Scientist: What surface does this minibinder cover on its target, the TfoX N-terminal domain-containing protein from Thermomonospora?

Target sequence: MGFDRERFAAANVAGAFGPRRLYLAALDAVFIARGGLGCGVVVRDGGPVLRVIAEGAADRAVEVGCDFLDGRWWFTWADSGRTIGAVDDPRAVADEIARTLQVEAAR

Starting binder: PSAAEKVRLDIEKLLEEIAKEKGIILYVYSRVDFKKKLIIFLIEVKTDDQKEGEELGAEIFDRMAAHNAKLNKERGLKFQLFVLIGLVN

A model of the two together, with the target as the first chain:
């Protein structure tokens, strides 16, 4: 592996949110493999979130957080805190996020 | 330089232009990962206001992503960005 995502992520968004970085990195990897969406880790409320944008359209963006709720870890919509899906199925969550961005683009 | 390295340099130039436009300091590390076909950017926004820095970081990411999408279309590039933005005081 030529890039150690975990080491670099810790250097730039370090804090109390260790597991969050790992789960967001897994979701990021799914988006990288999928193509067609831009994604990157940014900071919100002092913690890491994955910002996902439709390719070529910065006005179509969502941010994904990661929270421990009801005894397990979830990806969440960062703006509302509502759950998207469990962190153990990042492909399903990526599909949901992509569908949301396509619906917003239709507006 | 390779097509991916040219894109990396173009995006570094964009980041310099953003820093001048906004009157801010950015600390930028970037490299090309040819095996994974990624152009990697680690960026720290120097800020003494967390909320302002977070908004700047999101705007910087958006502009990088839009610029990369334009370059991919123009150049047929197969490399994707990996971007991580943090804040430093």
């Amino acid at each position: 592996m030529g890039f150690d995502r975990e080491r670099f992520a810790a250097a730039n968004v370090a804090g109390a949110f260790g597991p969050r970085r790992l789960y967001l990195a897994a979701l990021d990897a799914v988006f990288i493999a999928r193509g067609g969406l831009g994604c990157g880790v940014v900071v919100r409320d002092g913690g890491p979130v994955l910002r996902v944008i439709a390719e070529g359209a910065a006005d179509r963006a969502v941010e994904v957080g990661c929270d421990f709720l009801d005894g397990r870890w979830w990806f969440t919509w960062a703006d509302s805190g509502r759950t998207i899906g469990a962190v153990d199925d990042p492909r399903a969550v990526a599909d949901e996020i992509a569908r949301t961005l396509q619906v917003e683009a239709a507006r | 330089p390779s097509a991916a390295e040219k894109v990396r340099l173009d995006i570094e130039k964009l980041l310099e232009e953003i820093a001048k436009e906004k009157g801010i300091i950015l600390y930028v590390y970037s490299r090309v990962d040819f095996k994974k076909k990624l152009i990697i950017f680690l960026i720290e926004v120097k800020t003494d206001d967390q909320k302002e820095g977070e908004e700047l970081g999101a705007e910087i990411f958006d502009r990088m992503a839009a610029h990369n999408a334009k370059l991919n279309k123009e150049r047929g590039l197969k490399f994707q960005l990996f971007v991580l933005i943090g804040l430093v005081n």

Colleague: It covers a group of beta strands, pairing backbone to backbone with one of them, and reaches the neighbouring loops and helices. All structures and binding effects here are computed from models, not measured.

Scientist: What does the mutation V83I do in the binder's third strand?

Colleague: Predicted binding is far weaker. V83 makes a backbone hydrogen bond with target V41, but the candidate has no reliable placement on the target. Isoleucine offers the same backbone, so the contacts don't explain the drop. The starting design remains the parent, our best so far.

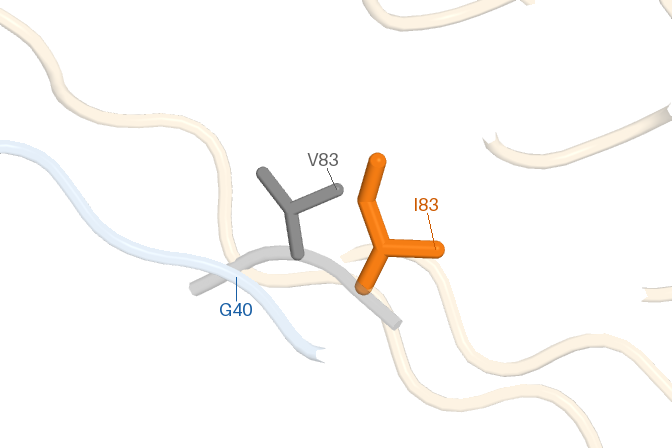
Binder V83I by target G40, with the old side chain gray, the new one orange and target residues blue. Only one of the repeated predictions is pictured each time, with dashes for its possible hydrogen bonds; some don't hold up in repeat predictions, and the text doesn't count them.

Scientist: And L42E, in the second strand?

Colleague: It is predicted to boost binding greatly. Leucine rests against target F8. Glutamate keeps that contact, reaches target F3 and forms a salt bridge with target R5. That charge pairing probably outweighs the new proximity of binder R31 to the same arginine. This candidate becomes the parent.

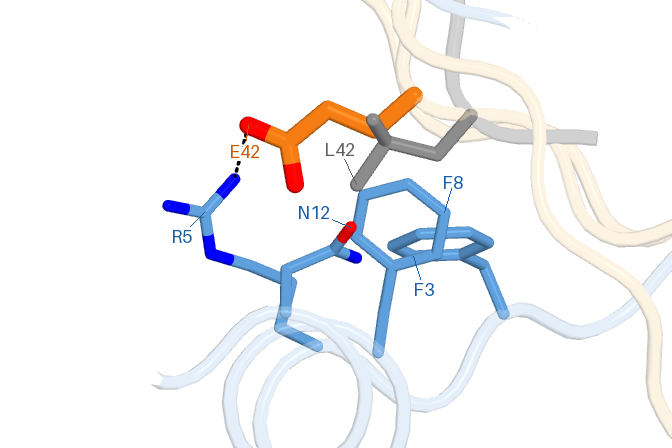
Binder L42E with target F3, R5, F8 and N12.

Scientist: How about D62Y in the second helix?

Colleague: Predicted affinity is much lower. D62 forms a salt bridge with target R51, whereas the tyrosine candidate finds no convincing bound arrangement. Lost charge, added bulk or both could be responsible.

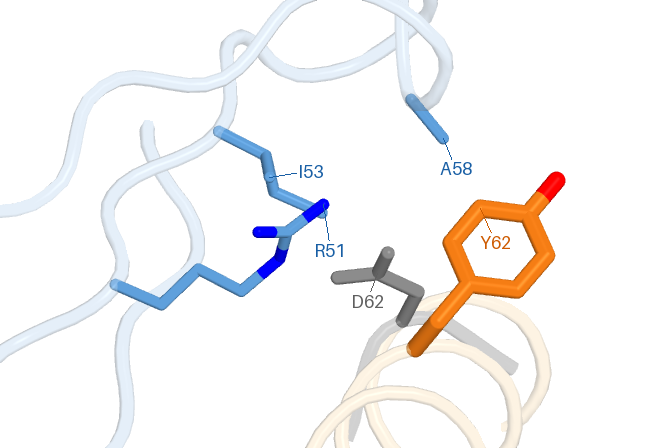
Binder D62Y with target R51, I53 and A58.

Scientist: Suppose Y29D, E42V and I43R in the first two strands come with F61D in the second helix.

Colleague: The modelled interface deteriorates sharply. In the parent, Y29 lies against target F3 and R5, E42 pairs with that arginine, I43 grazes target F3 and F8, and F61 covers target C39, G40, V42, R51 and I53. The candidate cannot be placed with confidence. Putting a charge on that largely nonpolar patch looks costly, as does losing the salt bridge, but no single mutation can be blamed.

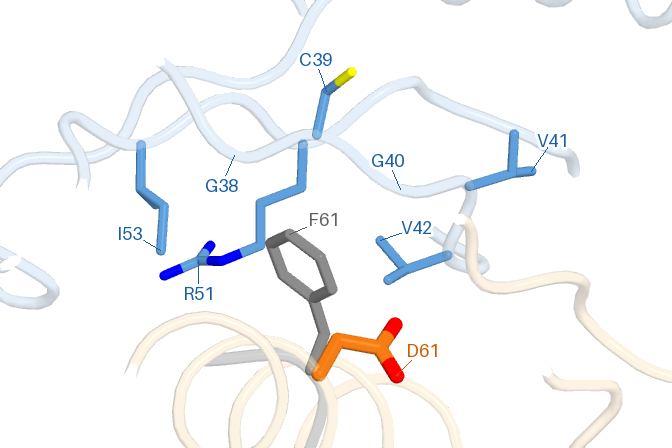
Binder F61D, laid onto the parent's pose, with target G38 to V42, R51 and I53.

Scientist: What of Y29I with A58V in the second helix, plus L87Y and V88E in the third strand?

Colleague: Together they are predicted to diminish binding. I29 still meets target F3 and R5, and Y87 still meets target V43. Binder A58 touches target R51, and valine adds target V42 and R44. However, position 88 loses a faint contact with target R7, and binder E42 leaves target F3. A side chain can touch more without the design improving.

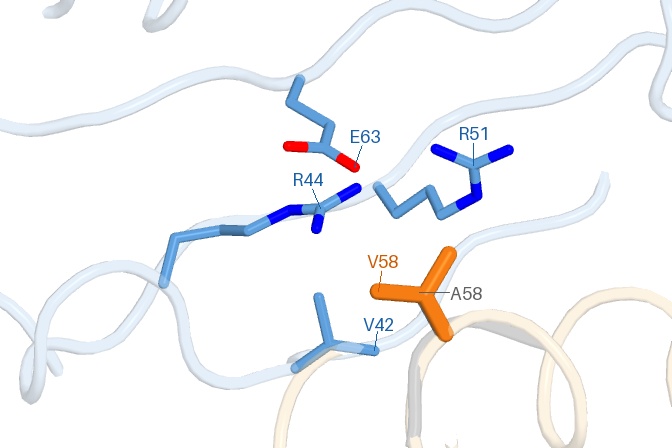
Binder A58V with target V42, R44, R51 and E63.

Scientist: Take L26V and Y27F in the first strand, L38I in the second, and A65E in the second helix.

Colleague: Predicted binding is much weaker. Position 26 has no stable contact either way, and position 38 stays on target I32. Y27 sits against target G2 and F3, while phenylalanine only brushes F3. E65 keeps alanine's contact with target I53 and adds target G38. The looser aromatic contact or the charge beside a hydrophobic residue may contribute.

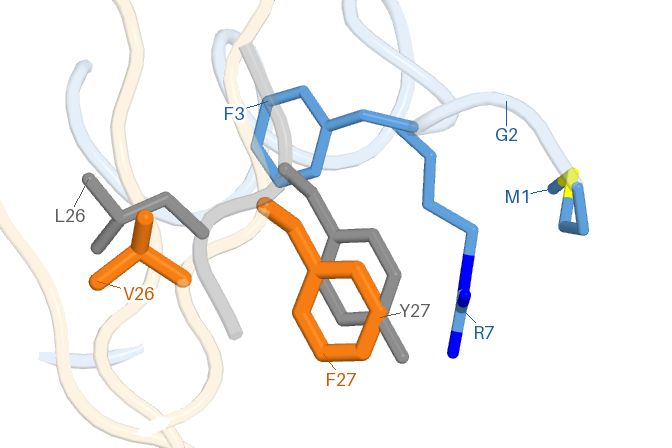
Binder Y27F and L26V with target M1, G2, F3 and R7.

Scientist: Does K51R, in the second helix, change anything?

Colleague: Predicted affinity is essentially unchanged, so the parent stays. Lysine forms a salt bridge with target D45, while arginine finds no lasting partner, and binder E42 slips off target F3. That bridge apparently contributes little.

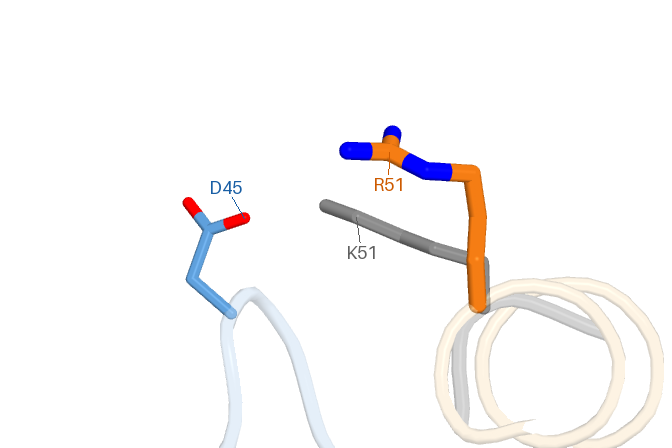
Binder K51R with target D45.

Scientist: And binder E55A, a turn further along?

Colleague: The modelled interface deteriorates. Glutamate forms a salt bridge with target R44, which alanine hardly reaches. Binder Y27 also loses its packing against target F3, and binder Y29 against target R5. This charge pair seems more useful than the previous one.

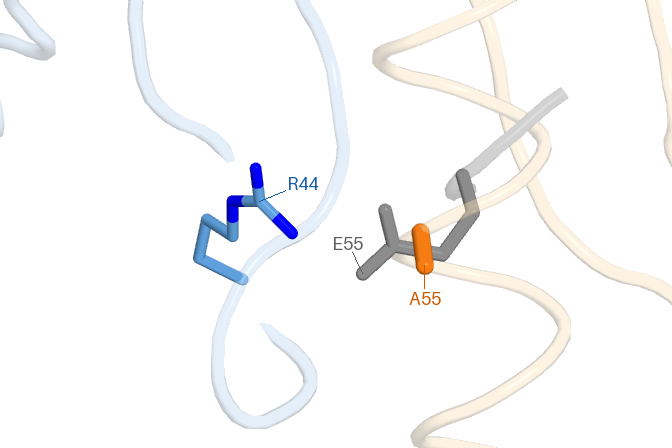
Binder E55A with target R44.

Scientist: What happens with A69F, later in that helix?

Colleague: Predicted binding is stronger. Alanine touches only target E55, while phenylalanine also reaches target L37 and A54. Spanning those two loops probably compensates for binder Y27 and E42 leaving target F3, and binder A65 leaving target I53. A69F joins the parent.

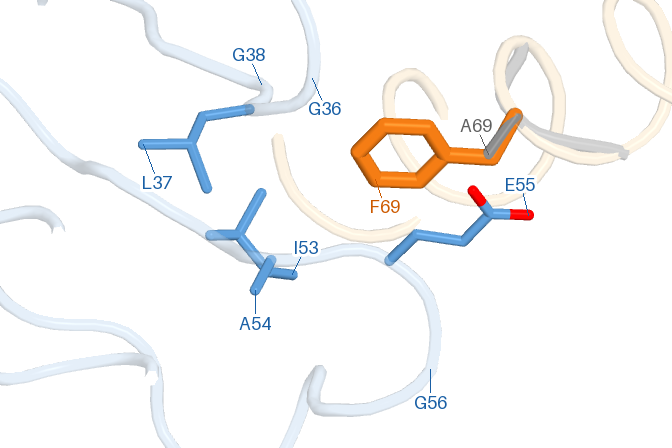
Binder A69F with target G36 to G38 and I53 to G56.

Scientist: How does binder A58G fare?

Colleague: Predicted binding holds about level, and the parent keeps alanine. Its packing against target R51 gives way to glancing contacts with target R44 and R51, while binder E54 gains a backbone hydrogen bond to R44. The methyl group seems dispensable.

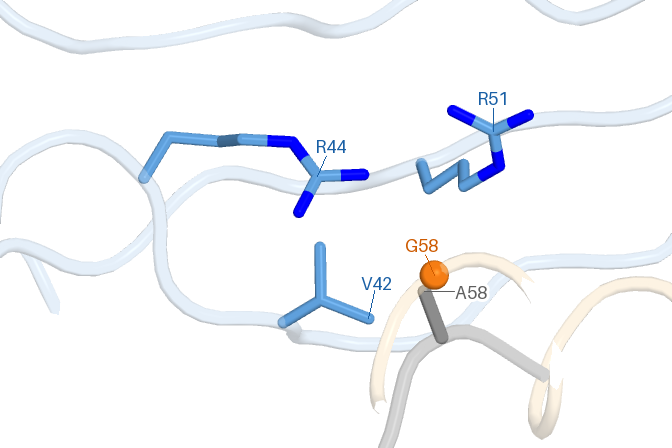
Binder A58G with target V42, R44 and R51.

Scientist: What about D62E?

Colleague: It is predicted to diminish binding severely. Glutamate retains the salt bridge with target R51, but lies against that arginine instead of target I53. Taken with D62Y, this suggests the site needs aspartate's short reach, and that charge alone is insufficient.

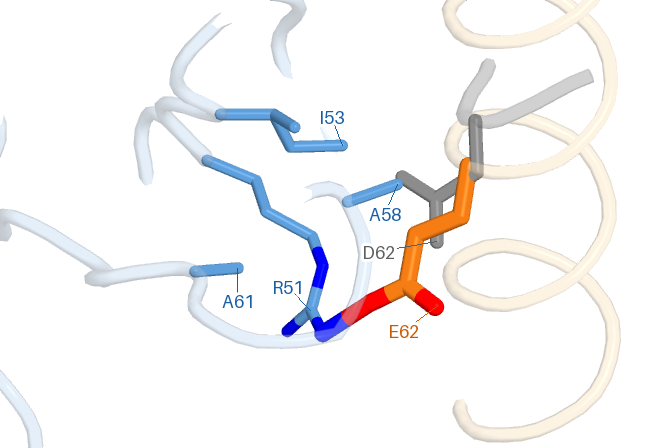
Binder D62E with target R51, I53, A58 and A61.

Scientist: And A66E, on the same helix?

Colleague: Predicted affinity is higher. Alanine has no steady partner, whereas glutamate accepts a hydrogen bond from the backbone of target G56. Binder D62 gains contact with target A58, and binder A65 and F69 with target I53, so holding the loop may seat the helix better. This is the new parent.

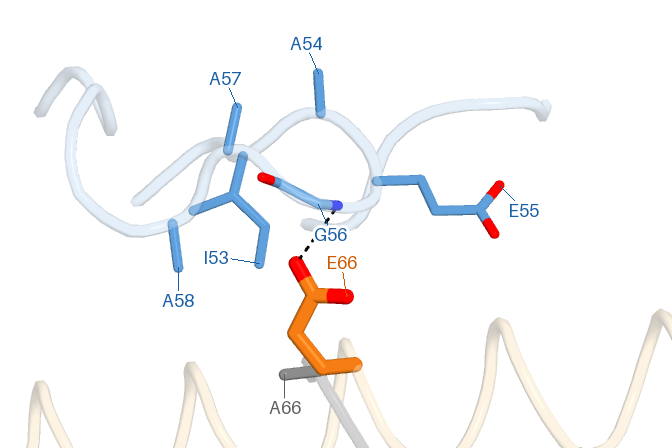
Binder A66E with target I53 to A58.

Scientist: Consider L38F with E54Y and K73F in the second helix, and N89Y at the tail.

Colleague: The modelled interface deteriorates greatly. Position 38 loses target I32, position 73 loses its salt bridge with target E55, and position 89 remains unengaged. Y54 stays against target V43 and R44, with a backbone hydrogen bond to the latter, but gives up glutamate's hydrogen bonds to the backbone of target D45 and G46. Binder L87 also leaves target V43, although binder L84 gains target F8. The aromatics seem to cost specific interactions, but their shares can't be separated.

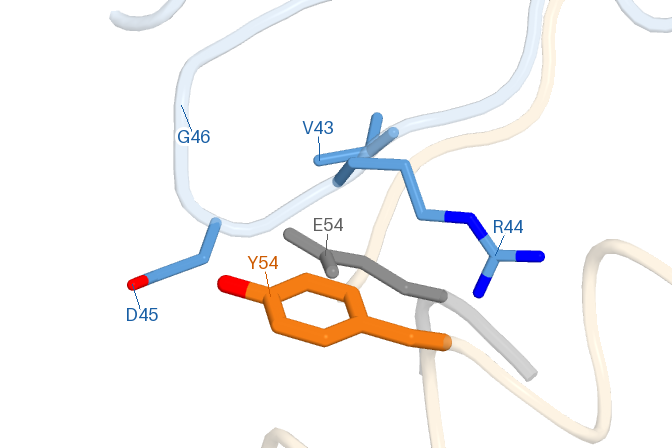
Binder E54Y with target V43, R44, D45 and G46.

Scientist: What about binder E55D together with Q80G, V83I and L84D in the third strand?

Colleague: The modelled interface improves, and all four mutations enter the parent. D55 preserves the salt bridge with target R44, G80 nearly lets go of target I32, and I83 keeps the backbone bond to target V41. D84 touches V41 as leucine does and adds a salt bridge with target R21, a plausible but unisolated source of the gain. V83I is tolerated here, despite its earlier result.

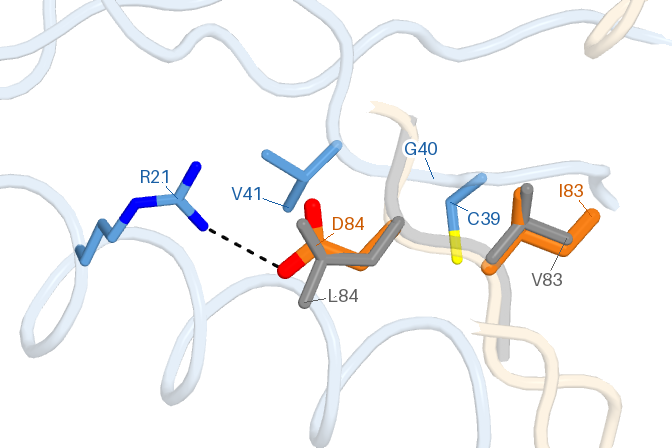
Binder L84D and V83I with target R21, C39, G40 and V41.

Scientist: And I85W, next along that strand?

Colleague: Predicted affinity is far lower. Tryptophan keeps the backbone bond to target V41 and adds contact with target V42, while binder Y27, Y29 and E42 regain contacts near the target's N-terminus. But binder F61, F69 and D84 lose their packing against target G38, A54 and V41, respectively. The large ring may shift the binder out of its close fit.

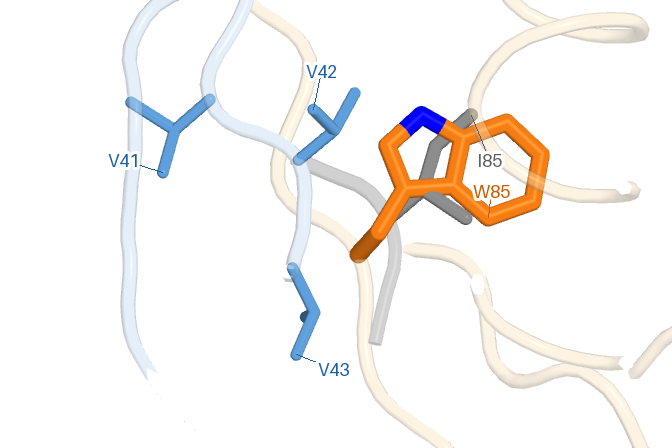
Binder I85W with target V41, V42 and V43, the parent laid onto the candidate's pose.

Scientist: What if I83V restores the original valine?

Colleague: Predicted binding is about the same, so isoleucine stays. Both make the backbone bond to target V41. The early penalty for V83I apparently depends on the surrounding sequence.

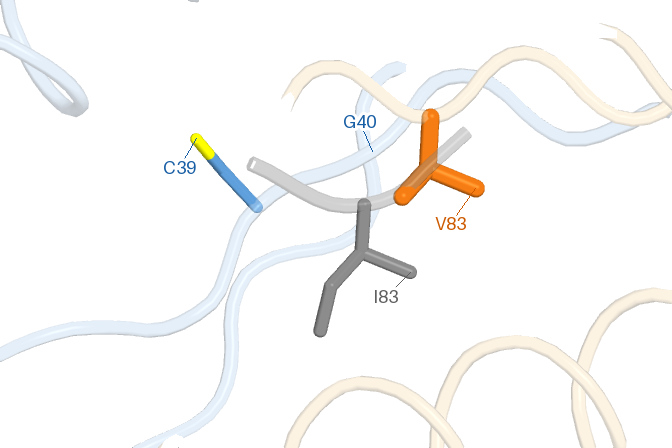
Binder I83V with target C39 and G40.

Scientist: Which design comes out best overall?

Colleague: The current parent, carrying L42E, E55D, A66E, A69F, Q80G, V83I and L84D. Its interface is confidently modelled, and its predicted binding is far stronger than the starting design's.

Final binder: PSAAEKVRLDIEKLLEEIAKEKGIILYVYSRVDFKKKLIIFEIEVKTDDQKEGEDLGAEIFDRMAEHNFKLNKERGLKFGLFIDIGLVN

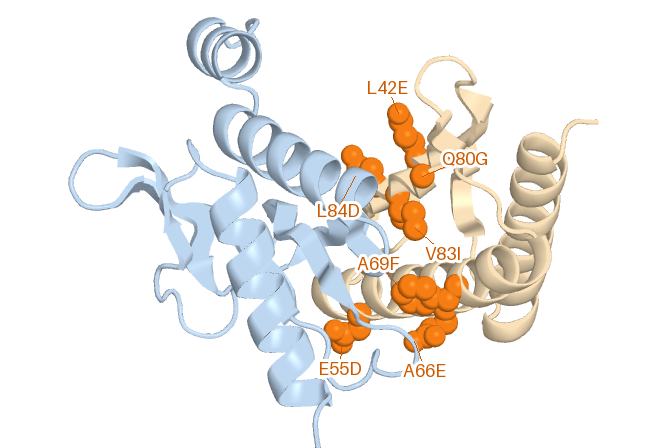
The final complex, with the target pale blue, the binder pale orange and side chains that differ from the start as orange spheres.

Scientist: So what does this target want from a binder?

Colleague: The predictions favor a strand whose backbone pairs with target V41 through positions 83 and 85. Around it go hydrophobic side chains: F61 across the target's strands, F69 against its loops, L38 and F82 on target I32, and L87 on target V43.

They also favor well-placed acids: aspartate at 62 for target R51, either acid at 55 for target R44, glutamates at 54 and 66 for the target's loop backbones, and possibly aspartate at 84 for target R21. Binder K73 complements target E55. Glutamate at 42 brings a large predicted gain when introduced, though its bridge to target R5 is not among the final contacts.

The predictions argue against glutamate or tyrosine at 62, tryptophan at 85 and alanine at 55. Less certainly, since those mutations come in groups, they discourage acids at 61 and 65 and aromatics at 38, 54 and 73.